# Side-chain substitutions in a minibinder against a transcription regulator

The target is a transcription regulator, or possibly one domain of it: MNELNTLIANKILKEELTYRLRNKYSVTQFCKTVGITRGVFYRTYVDMPDMFCDVIQYNIRQHFRNHRNCDTEQIIFAFLEHIDQTRLFYTNIYHLVSKNKSRHICQEIRNTFFQELQKHLHSSKYSNVHIKSITSVLFSHVTDWLVHEREKNACDIYNEVRFMLAKKV

The starting binder: FEEEFVRVFRSVVESPAGDNIEVPFALWKTASAYQAVLENGPSAARGLEEALRDLRRVVARVAGGTEEGRRNVRNLRRLLEAARRMR

Folding the sequences together gives this model.
Amino acid sequence: MNELNTLIANKILKEELTYRLRNKYSVTQFCKTVGITRGVFYRTYVDMPDMFCDVIQYNIRQHFRNHRNCDTEQIIFAFLEHIDQTRLFYTNIYHLVSKNKSRHICQEIRNTFFQELQKHLHSSKYSNVHIKSITSVLFSHVTDWLVHEREKNACDIYNEVRFMLAKKV
Amino acid sequence: FEEEFVRVFRSVVESPAGDNIEVPFALWKTASAYQAVLENGPSAARGLEEALRDLRRVVARVAGGTEEGRRNVRNLRRLLEAARRMR
């Protein structure tokens, strides 16, 4: 049931957050849009940032599953292309999470990416510190991109972070 | 019933019909109604029956012109009949 709820939430949030800027998006508004009660919502999620986290973590895990046969450069570039193609979705989520003082959510999302990258690189000689550094640099550049550097595209961001992807001895 | 419910539900959400927002809305309501049956037993089956009927109607309207959509409608009819037997 929880996996099914995540699939549904992903579809709904993509529709609600991709096509216009949202300064607010409350549990009440979500429930009215869907036609469910707040009690039904709270059976699964604590608040909207909790749902956002679940959906973003799902998208990250799906990304790595779909690219399991790709090298690290391909996975990172494709991730940035995905963000670029649905940029407002990610910008809205970042903004709404920040306003709700839910910074734990950003850390959980980053940890999920780190864990997926770690699994992908399990047979390599990359240290966990290096994998964590790649993740931290990537998310720092993505955050600046979504907030301040809207004119840049996925290729621009990839060129800023690709130096981290060189294997070290 | 649960295995069939999950299978049909996944088929609907992952189909092209799932890209029409009315379908995810109906799916959420149906999932909630099924959870109520799990928590409260057969006394909640009427709500599940109503939600399945509505979901079937929406899927038929959105996707009834395709073979995949017609298959999903048939499968939802079977689930609806099974829900009626729960009562």

All structures and outcomes here come from comparing computed models of the complex; nothing is measured.

## Binder helices 1 and 2

The first variant, V13Y/E39A, enlarges Val13 in binder helix 1 and removes the charge of Glu39 in helix 2. Neither residue has assignable contacts, because the starting design, our initial reference, cannot be placed reliably on the target. With V13Y/E39A, the binder is predicted to grip the target worse. Its placement is also uncertain, so contacts offer no explanation, and neither substitution can be blamed alone. Both are dropped.

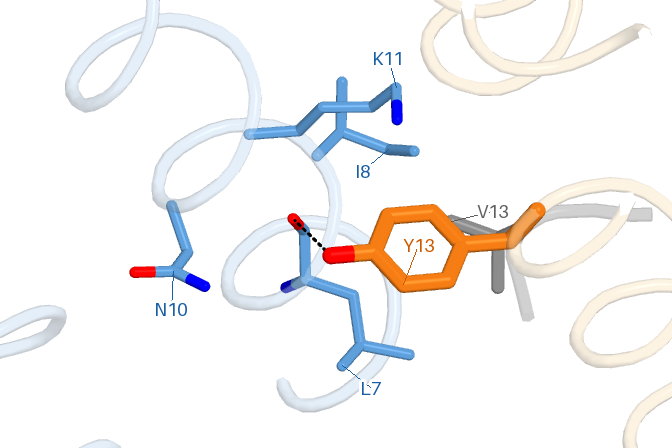
Binder substitution V13Y, with the old side chain in gray, the new one in orange, and target Leu7, Ile8, Asn10 and Lys11 in blue. In every panel, a dashed line is a polar contact in that particular model; some don't hold up in repeat predictions, and the text doesn't count them.

S32M exchanges the small, polar Ser32 of binder helix 2, whose partners are likewise unknown, for a long, flexible, hydrophobic residue. The takeaway is that predicted binding deteriorates. No dependable arrangement of the two chains emerges to tell us why, and the reference keeps its serine.

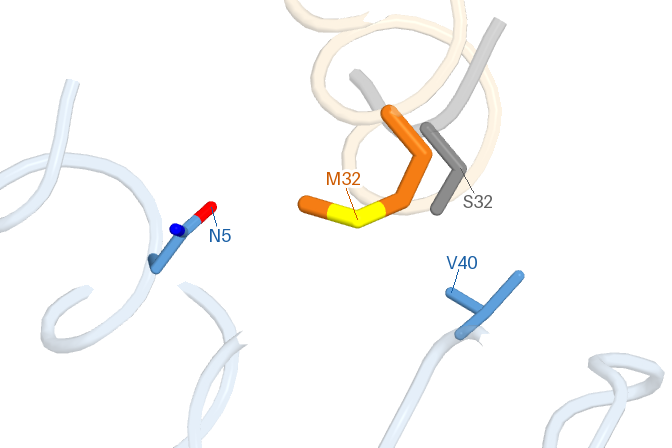
Binder substitution S32M, with target Asn5 and Val40.

Y34I replaces an aromatic residue of helix 2, again without defined contacts, with a branched aliphatic one. If this substitution is made, the reference is expected to be matched as a binder. Ile34 rests against target Met1, but an identifiable contact does not by itself mean an advantage, and Tyr34 stays.

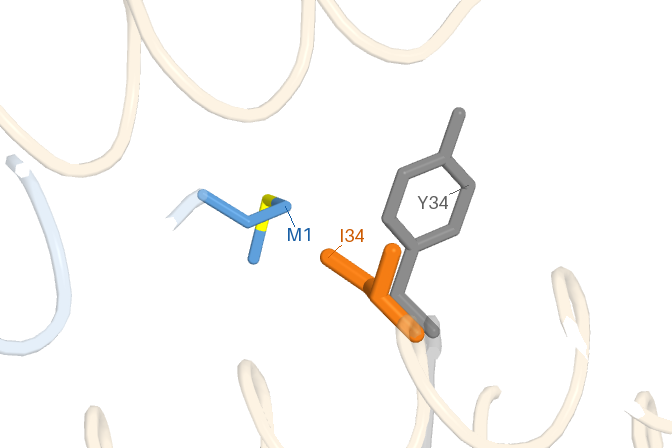
Binder substitution Y34I, with target Met1.

V6F puts a large ring in place of Val6 in helix 1, whose position relative to the target is unresolved. The prediction classes this variant as affinity-neutral. The new ring cannot be assigned a partner with any confidence, and it is not carried forward.

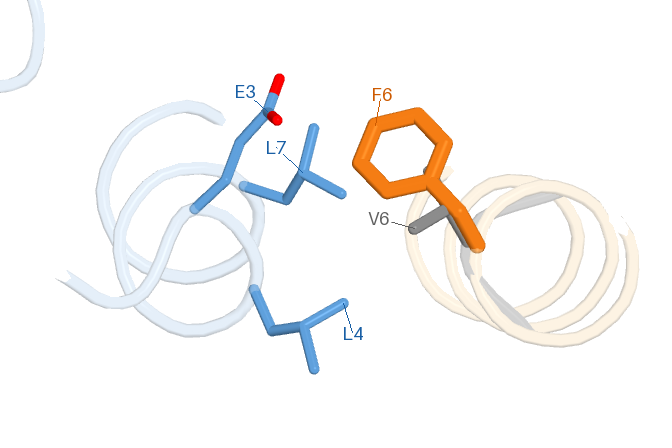
Binder substitution V6F, with the old binder overlaid on the new pose and target Glu3, Leu4 and Leu7 drawn.

F5Y/V13I makes two conservative changes in helix 1, adding a hydroxyl to Phe5 and a carbon to Val13, neither of which has established contacts. Relative to the reference, the variant is predicted to bind about the same. Its docking remains uncertain, and we cannot tell whether both changes are harmless or one offsets the other. The starting design is still the reference.

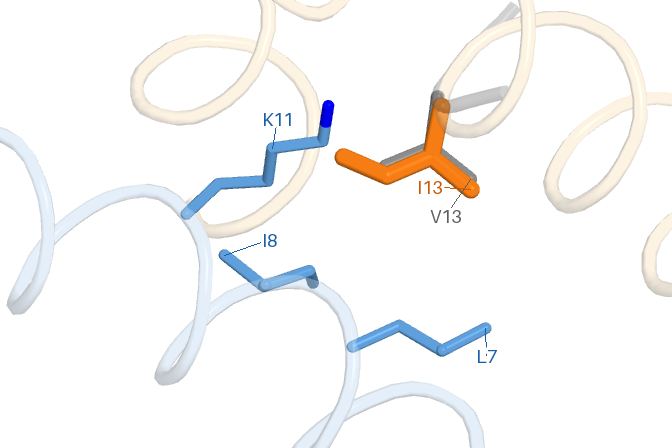
Binder substitution V13I, with target Leu7, Ile8 and Lys11.

## Binder helix 2 and the target surface around Ile8 and Val34

F25A cuts Phe25 of helix 2, which has no reliable contacts, back to a methyl group. With F25A, the modelled binder grips the target better. The backbone of Ala25 forms a hydrogen bond with the backbone of target Val34, and the residue nestles against target Gly35, where a helix gives way to a loop. Backbone hydrogen bonds require a close approach, which the phenyl ring plausibly obstructs. This variant becomes the reference, and its interface is defined well enough to read.

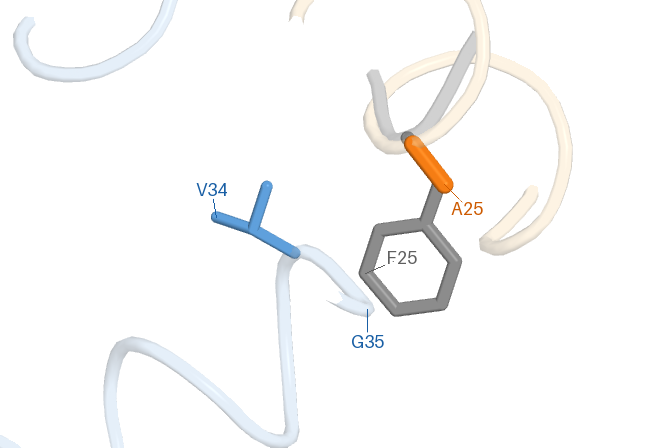
Binder substitution F25A, with the old binder overlaid on the new pose and target Val34 and Gly35 drawn.

W28N places a small amide at binder position 28, where tryptophan touches target Asn5, Ile8, Phe30, Val34, Ile36 and Val40. The takeaway here is that predicted binding deteriorates sharply. The binder no longer settles into a trustworthy position. Most of those target residues are hydrophobic, and asparagine is probably both too small to cover them and too polar to be buried among them. The reference keeps Trp28.

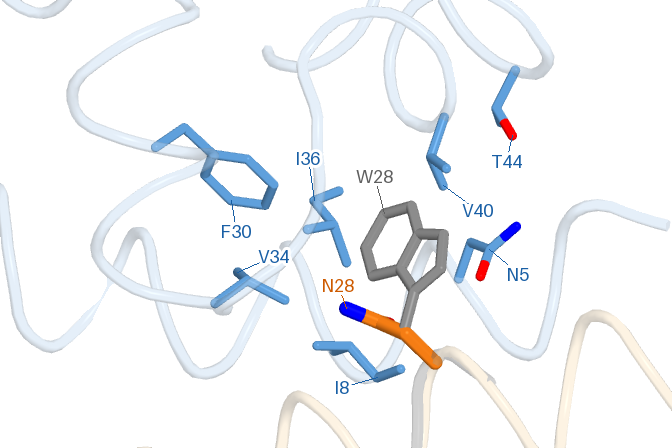
Binder substitution W28N, overlaid on the earlier design's pose, with target Asn5, Ile8, Phe30, Val34, Ile36 and Val40.

P24F introduces an aromatic ring early in helix 2, where Pro24 lies against target Ile12 and Val34. If it goes ahead, the reference is expected to remain the better binder. Phe24 keeps both partners and also reaches target Lys11, but binder Arg10 loses its salt bridge with target Glu3. The larger residue may nudge the binder enough to disturb helix 1, which is why a substitution must be judged across the whole interface. Pro24 stays.

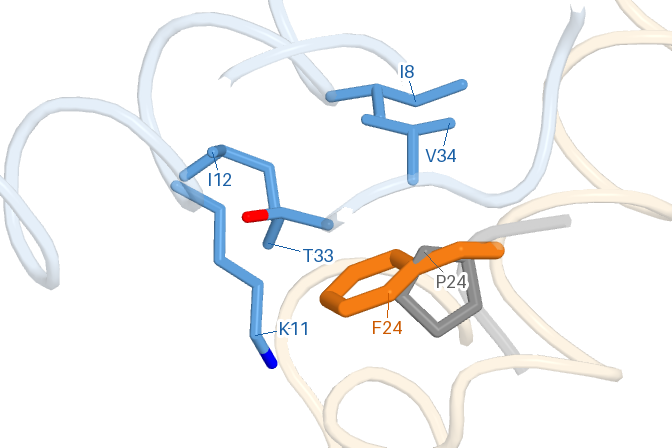
Binder substitution P24F, with target Ile8, Lys11, Ile12, Thr33 and Val34.

L27A shortens Leu27, a helix 2 residue that leans on target Ile8. This variant is computed to be affinity-reducing. Ala27 still touches Ile8, yet the hydrogen bond from the backbone of binder Ser15 to target Lys11 disappears. So do the contacts of binder Pro24 with target Val34 and of binder Ala25 with target Gly35. Leucine may act as a prop that sets how the helix lies on the target, and it is retained.

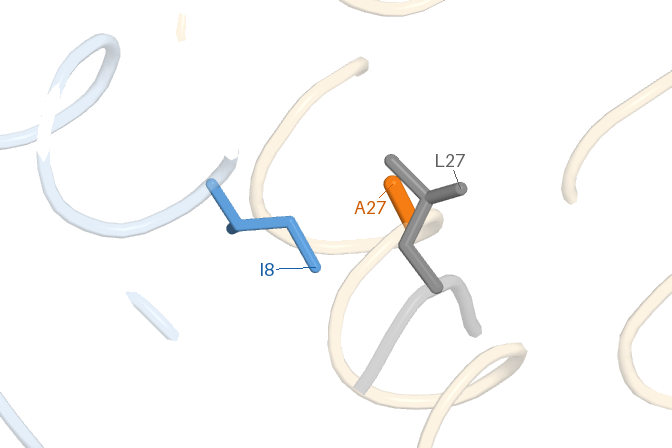
Binder substitution L27A, with target Ile8.

A25L enlarges binder Ala25, which sits against target Gly35 and shares a backbone hydrogen bond with target Val34. Relative to the reference, the variant is predicted to bind far worse. As with phenylalanine at this position, the complex has no dependable geometry. A bulky hydrophobic group that branches near the backbone seems to fit poorly against this turn of the target. The reference is unchanged.

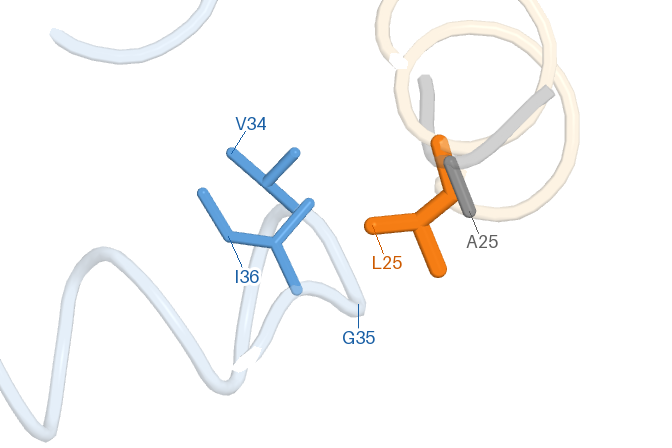
Binder substitution A25L, overlaid on the earlier design's pose, with target Val34, Gly35 and Ile36.

## The target surfaces near Leu4 and from Thr33 to Arg43

F9L/S32M changes both binder helices. Phe9 in helix 1 contacts target Leu4, Leu7 and Ile8, while Ser32 in helix 2 has no consistent partner. With F9L/S32M, the binder is predicted to grip the target better. Leu9 touches only target Leu4, Met32 reaches target Val40, and the binder shifts as a whole. Binder Phe5 moves from target Leu4 to Met1, binder Glu14 meets target Leu7, and binder Ile21 meets target Ile12. Meanwhile, binder Arg10 gives up its contact with target Leu7 and its hydrogen bond to target Tyr58.

Less bulk on one helix and more reach on the other may let the binder seat itself more comfortably. Neither substitution earns the credit alone: F9L is not tested separately, and S32M by itself is unfavorable in the starting design, where Phe25 is also present. Both join F25A in the new reference.

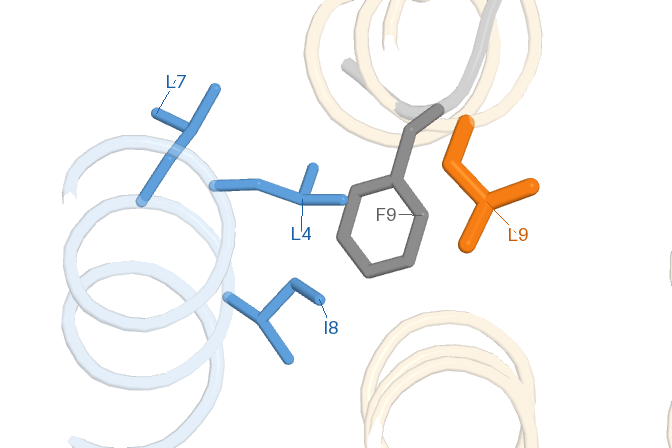
Binder substitution F9L, with target Leu4, Leu7 and Ile8.

A25K puts a long, charged side chain at binder position 25, where alanine now rests on target Val34. The takeaway is that predicted binding holds steady. Lys25 lies along target Thr33 and Val34 and donates a hydrogen bond to the Thr33 backbone. Elsewhere, binder Trp28 loses touch with target Tyr45, and the salt bridge between binder Glu39 and target Arg43 breaks, so gains and losses may cancel. Size alone evidently does not govern this position. Lysine, being unbranched and flexible, may bend clear where leucine and phenylalanine cannot, although the binder's shifted position could also make room. Ala25 stays.

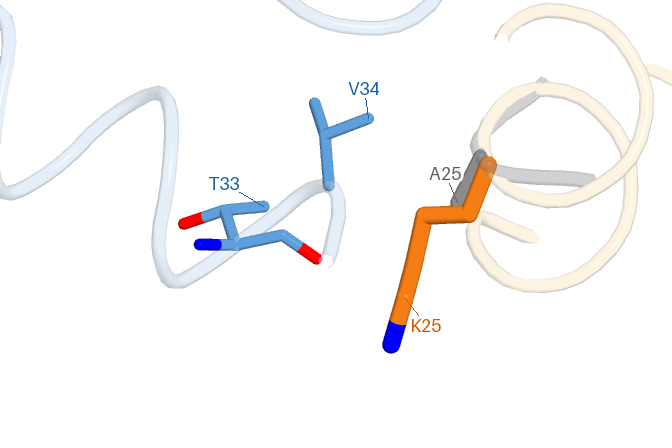
Binder substitution A25K, with target Thr33 and Val34.

E39L replaces Glu39 of helix 2, the salt-bridge partner of target Arg43, with an uncharged residue. If this change is made, the variant is expected to match the reference. Leu39 finds no lasting contact with the target. The salt bridge therefore appears to contribute little, as is common for surface charges that water can solvate just as well. The substitution is not adopted.

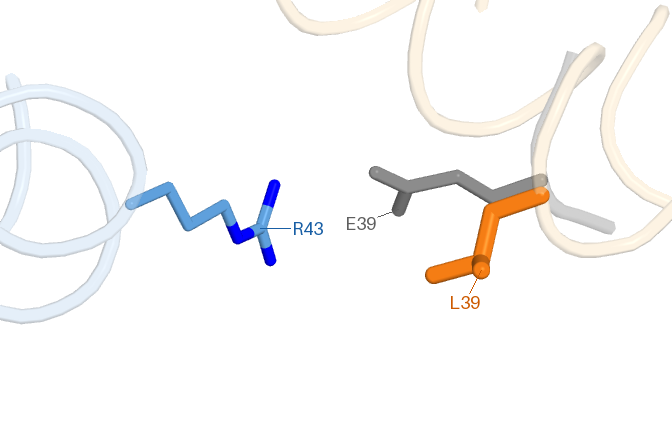
Binder substitution E39L, with target Arg43.

## The target surface around Ile12 and Phe30

W28F gives binder position 28 a smaller aromatic ring. In the current reference, Trp28 contacts target Ile8, Ala9, Ile12, Phe30, Val34, Ile36, Tyr45 and Met51. The prediction classes this variant as strongly affinity-enhancing. Phe28 keeps all of these partners except Ala9 and Tyr45, and binder Arg10 regains its contact with target Leu7.

The contacts alone do not explain so large a gain. A reasonable inference is that phenylalanine fits this hydrophobic pocket with less crowding and has no ring NH to bury. Read alongside W28N, the result suggests that the site needs a substantial nonpolar group, and that fit matters more than how many residues it touches. W28F enters the reference.

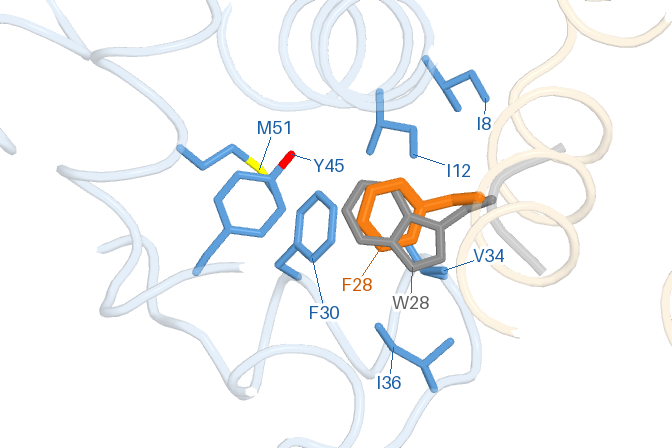
Binder substitution W28F, with target Ile8, Ile12, Phe30, Val34, Ile36, Tyr45 and Met51.

P24V exchanges binder Pro24, now against target Lys11 and Ile12, for a residue of similar size. Relative to the reference, it is predicted to bind about equally well. Val24 has the same partners. Together with P24F, tested on an earlier reference, this suggests that compactness matters more here than the proline ring itself. The reference keeps Pro24.

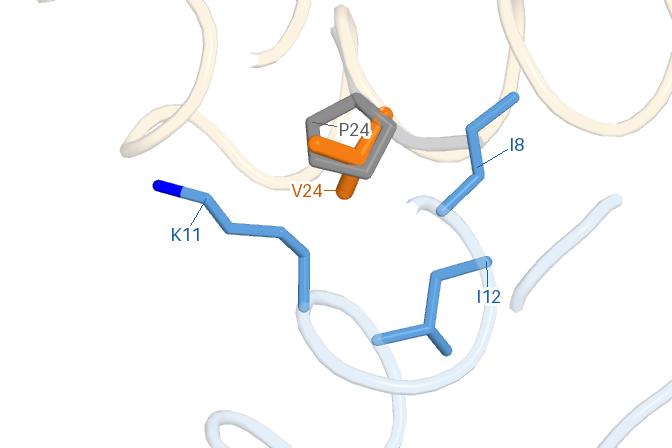
Binder substitution P24V, with target Ile8, Lys11 and Ile12.

I21P alters the beginning of binder helix 2, where Ile21 touches target Ile12, Glu15 and Thr33. With I21P, the modelled binder grips the target about the same. Pro21 retains only Glu15, while binder Glu2 picks up a contact with target Met1. Proline is often tolerated in the first turn of a helix, and the lost contacts may be minor or offset by the new one. Ile21 stays.

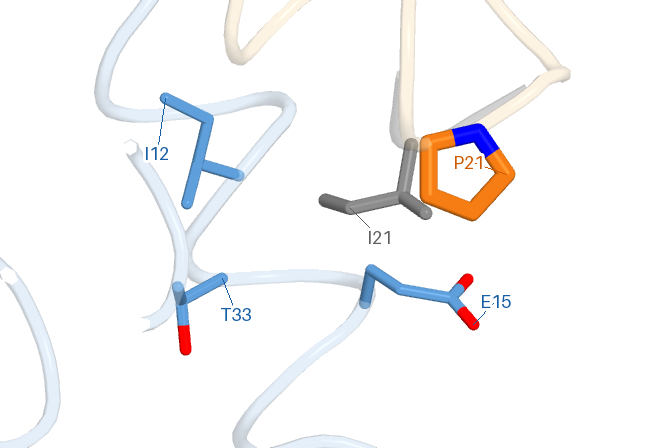
Binder substitution I21P, with target Ile12, Glu15 and Thr33.

## The whole interface

The best design of the series carries F9L/F25A/W28F/S32M. It is predicted to bind far better than the starting design, and its interface is modelled with confidence.

Its sequence: FEEEFVRVLRSVVESPAGDNIEVPAALFKTAMAYQAVLENGPSAARGLEEALRDLRRVVARVAGGTEEGRRNVRNLRRLLEAARRMR

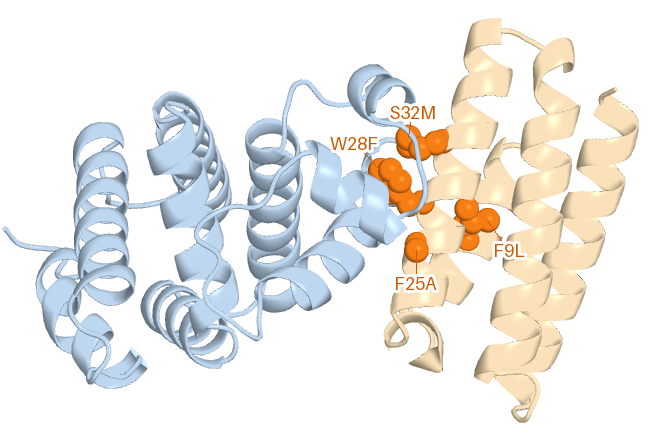
The final complex, with the target in pale blue, the binder in pale orange, and the side chains that differ from the start as orange spheres.

Above all, the predictions favor phenylalanine at binder position 28, seated among target Ile8, Ile12, Phe30, Val34, Ile36 and Met51. Around it, they favor leucine at 27 against target Ile8, a compact proline or valine at 24 against target Lys11 and Ile12, and alanine at 25 beside target Val34, where lysine is also tolerated. Binder Leu9 and Met32, which touch target Leu4 and Val40 respectively, are favored as a pair.

Binder Phe5 and Val13 extend the hydrophobic contact along the target's N-terminal segment, and binder Arg10 and Asp19 form salt bridges with target Glu3 and Lys11 respectively, although no variant isolates their contributions. Binder positions 21 and 39 appear more forgiving.

The predictions argue against a small polar residue at binder position 28, leucine or phenylalanine at 25, a large ring at 24, and a shortened side chain at 27.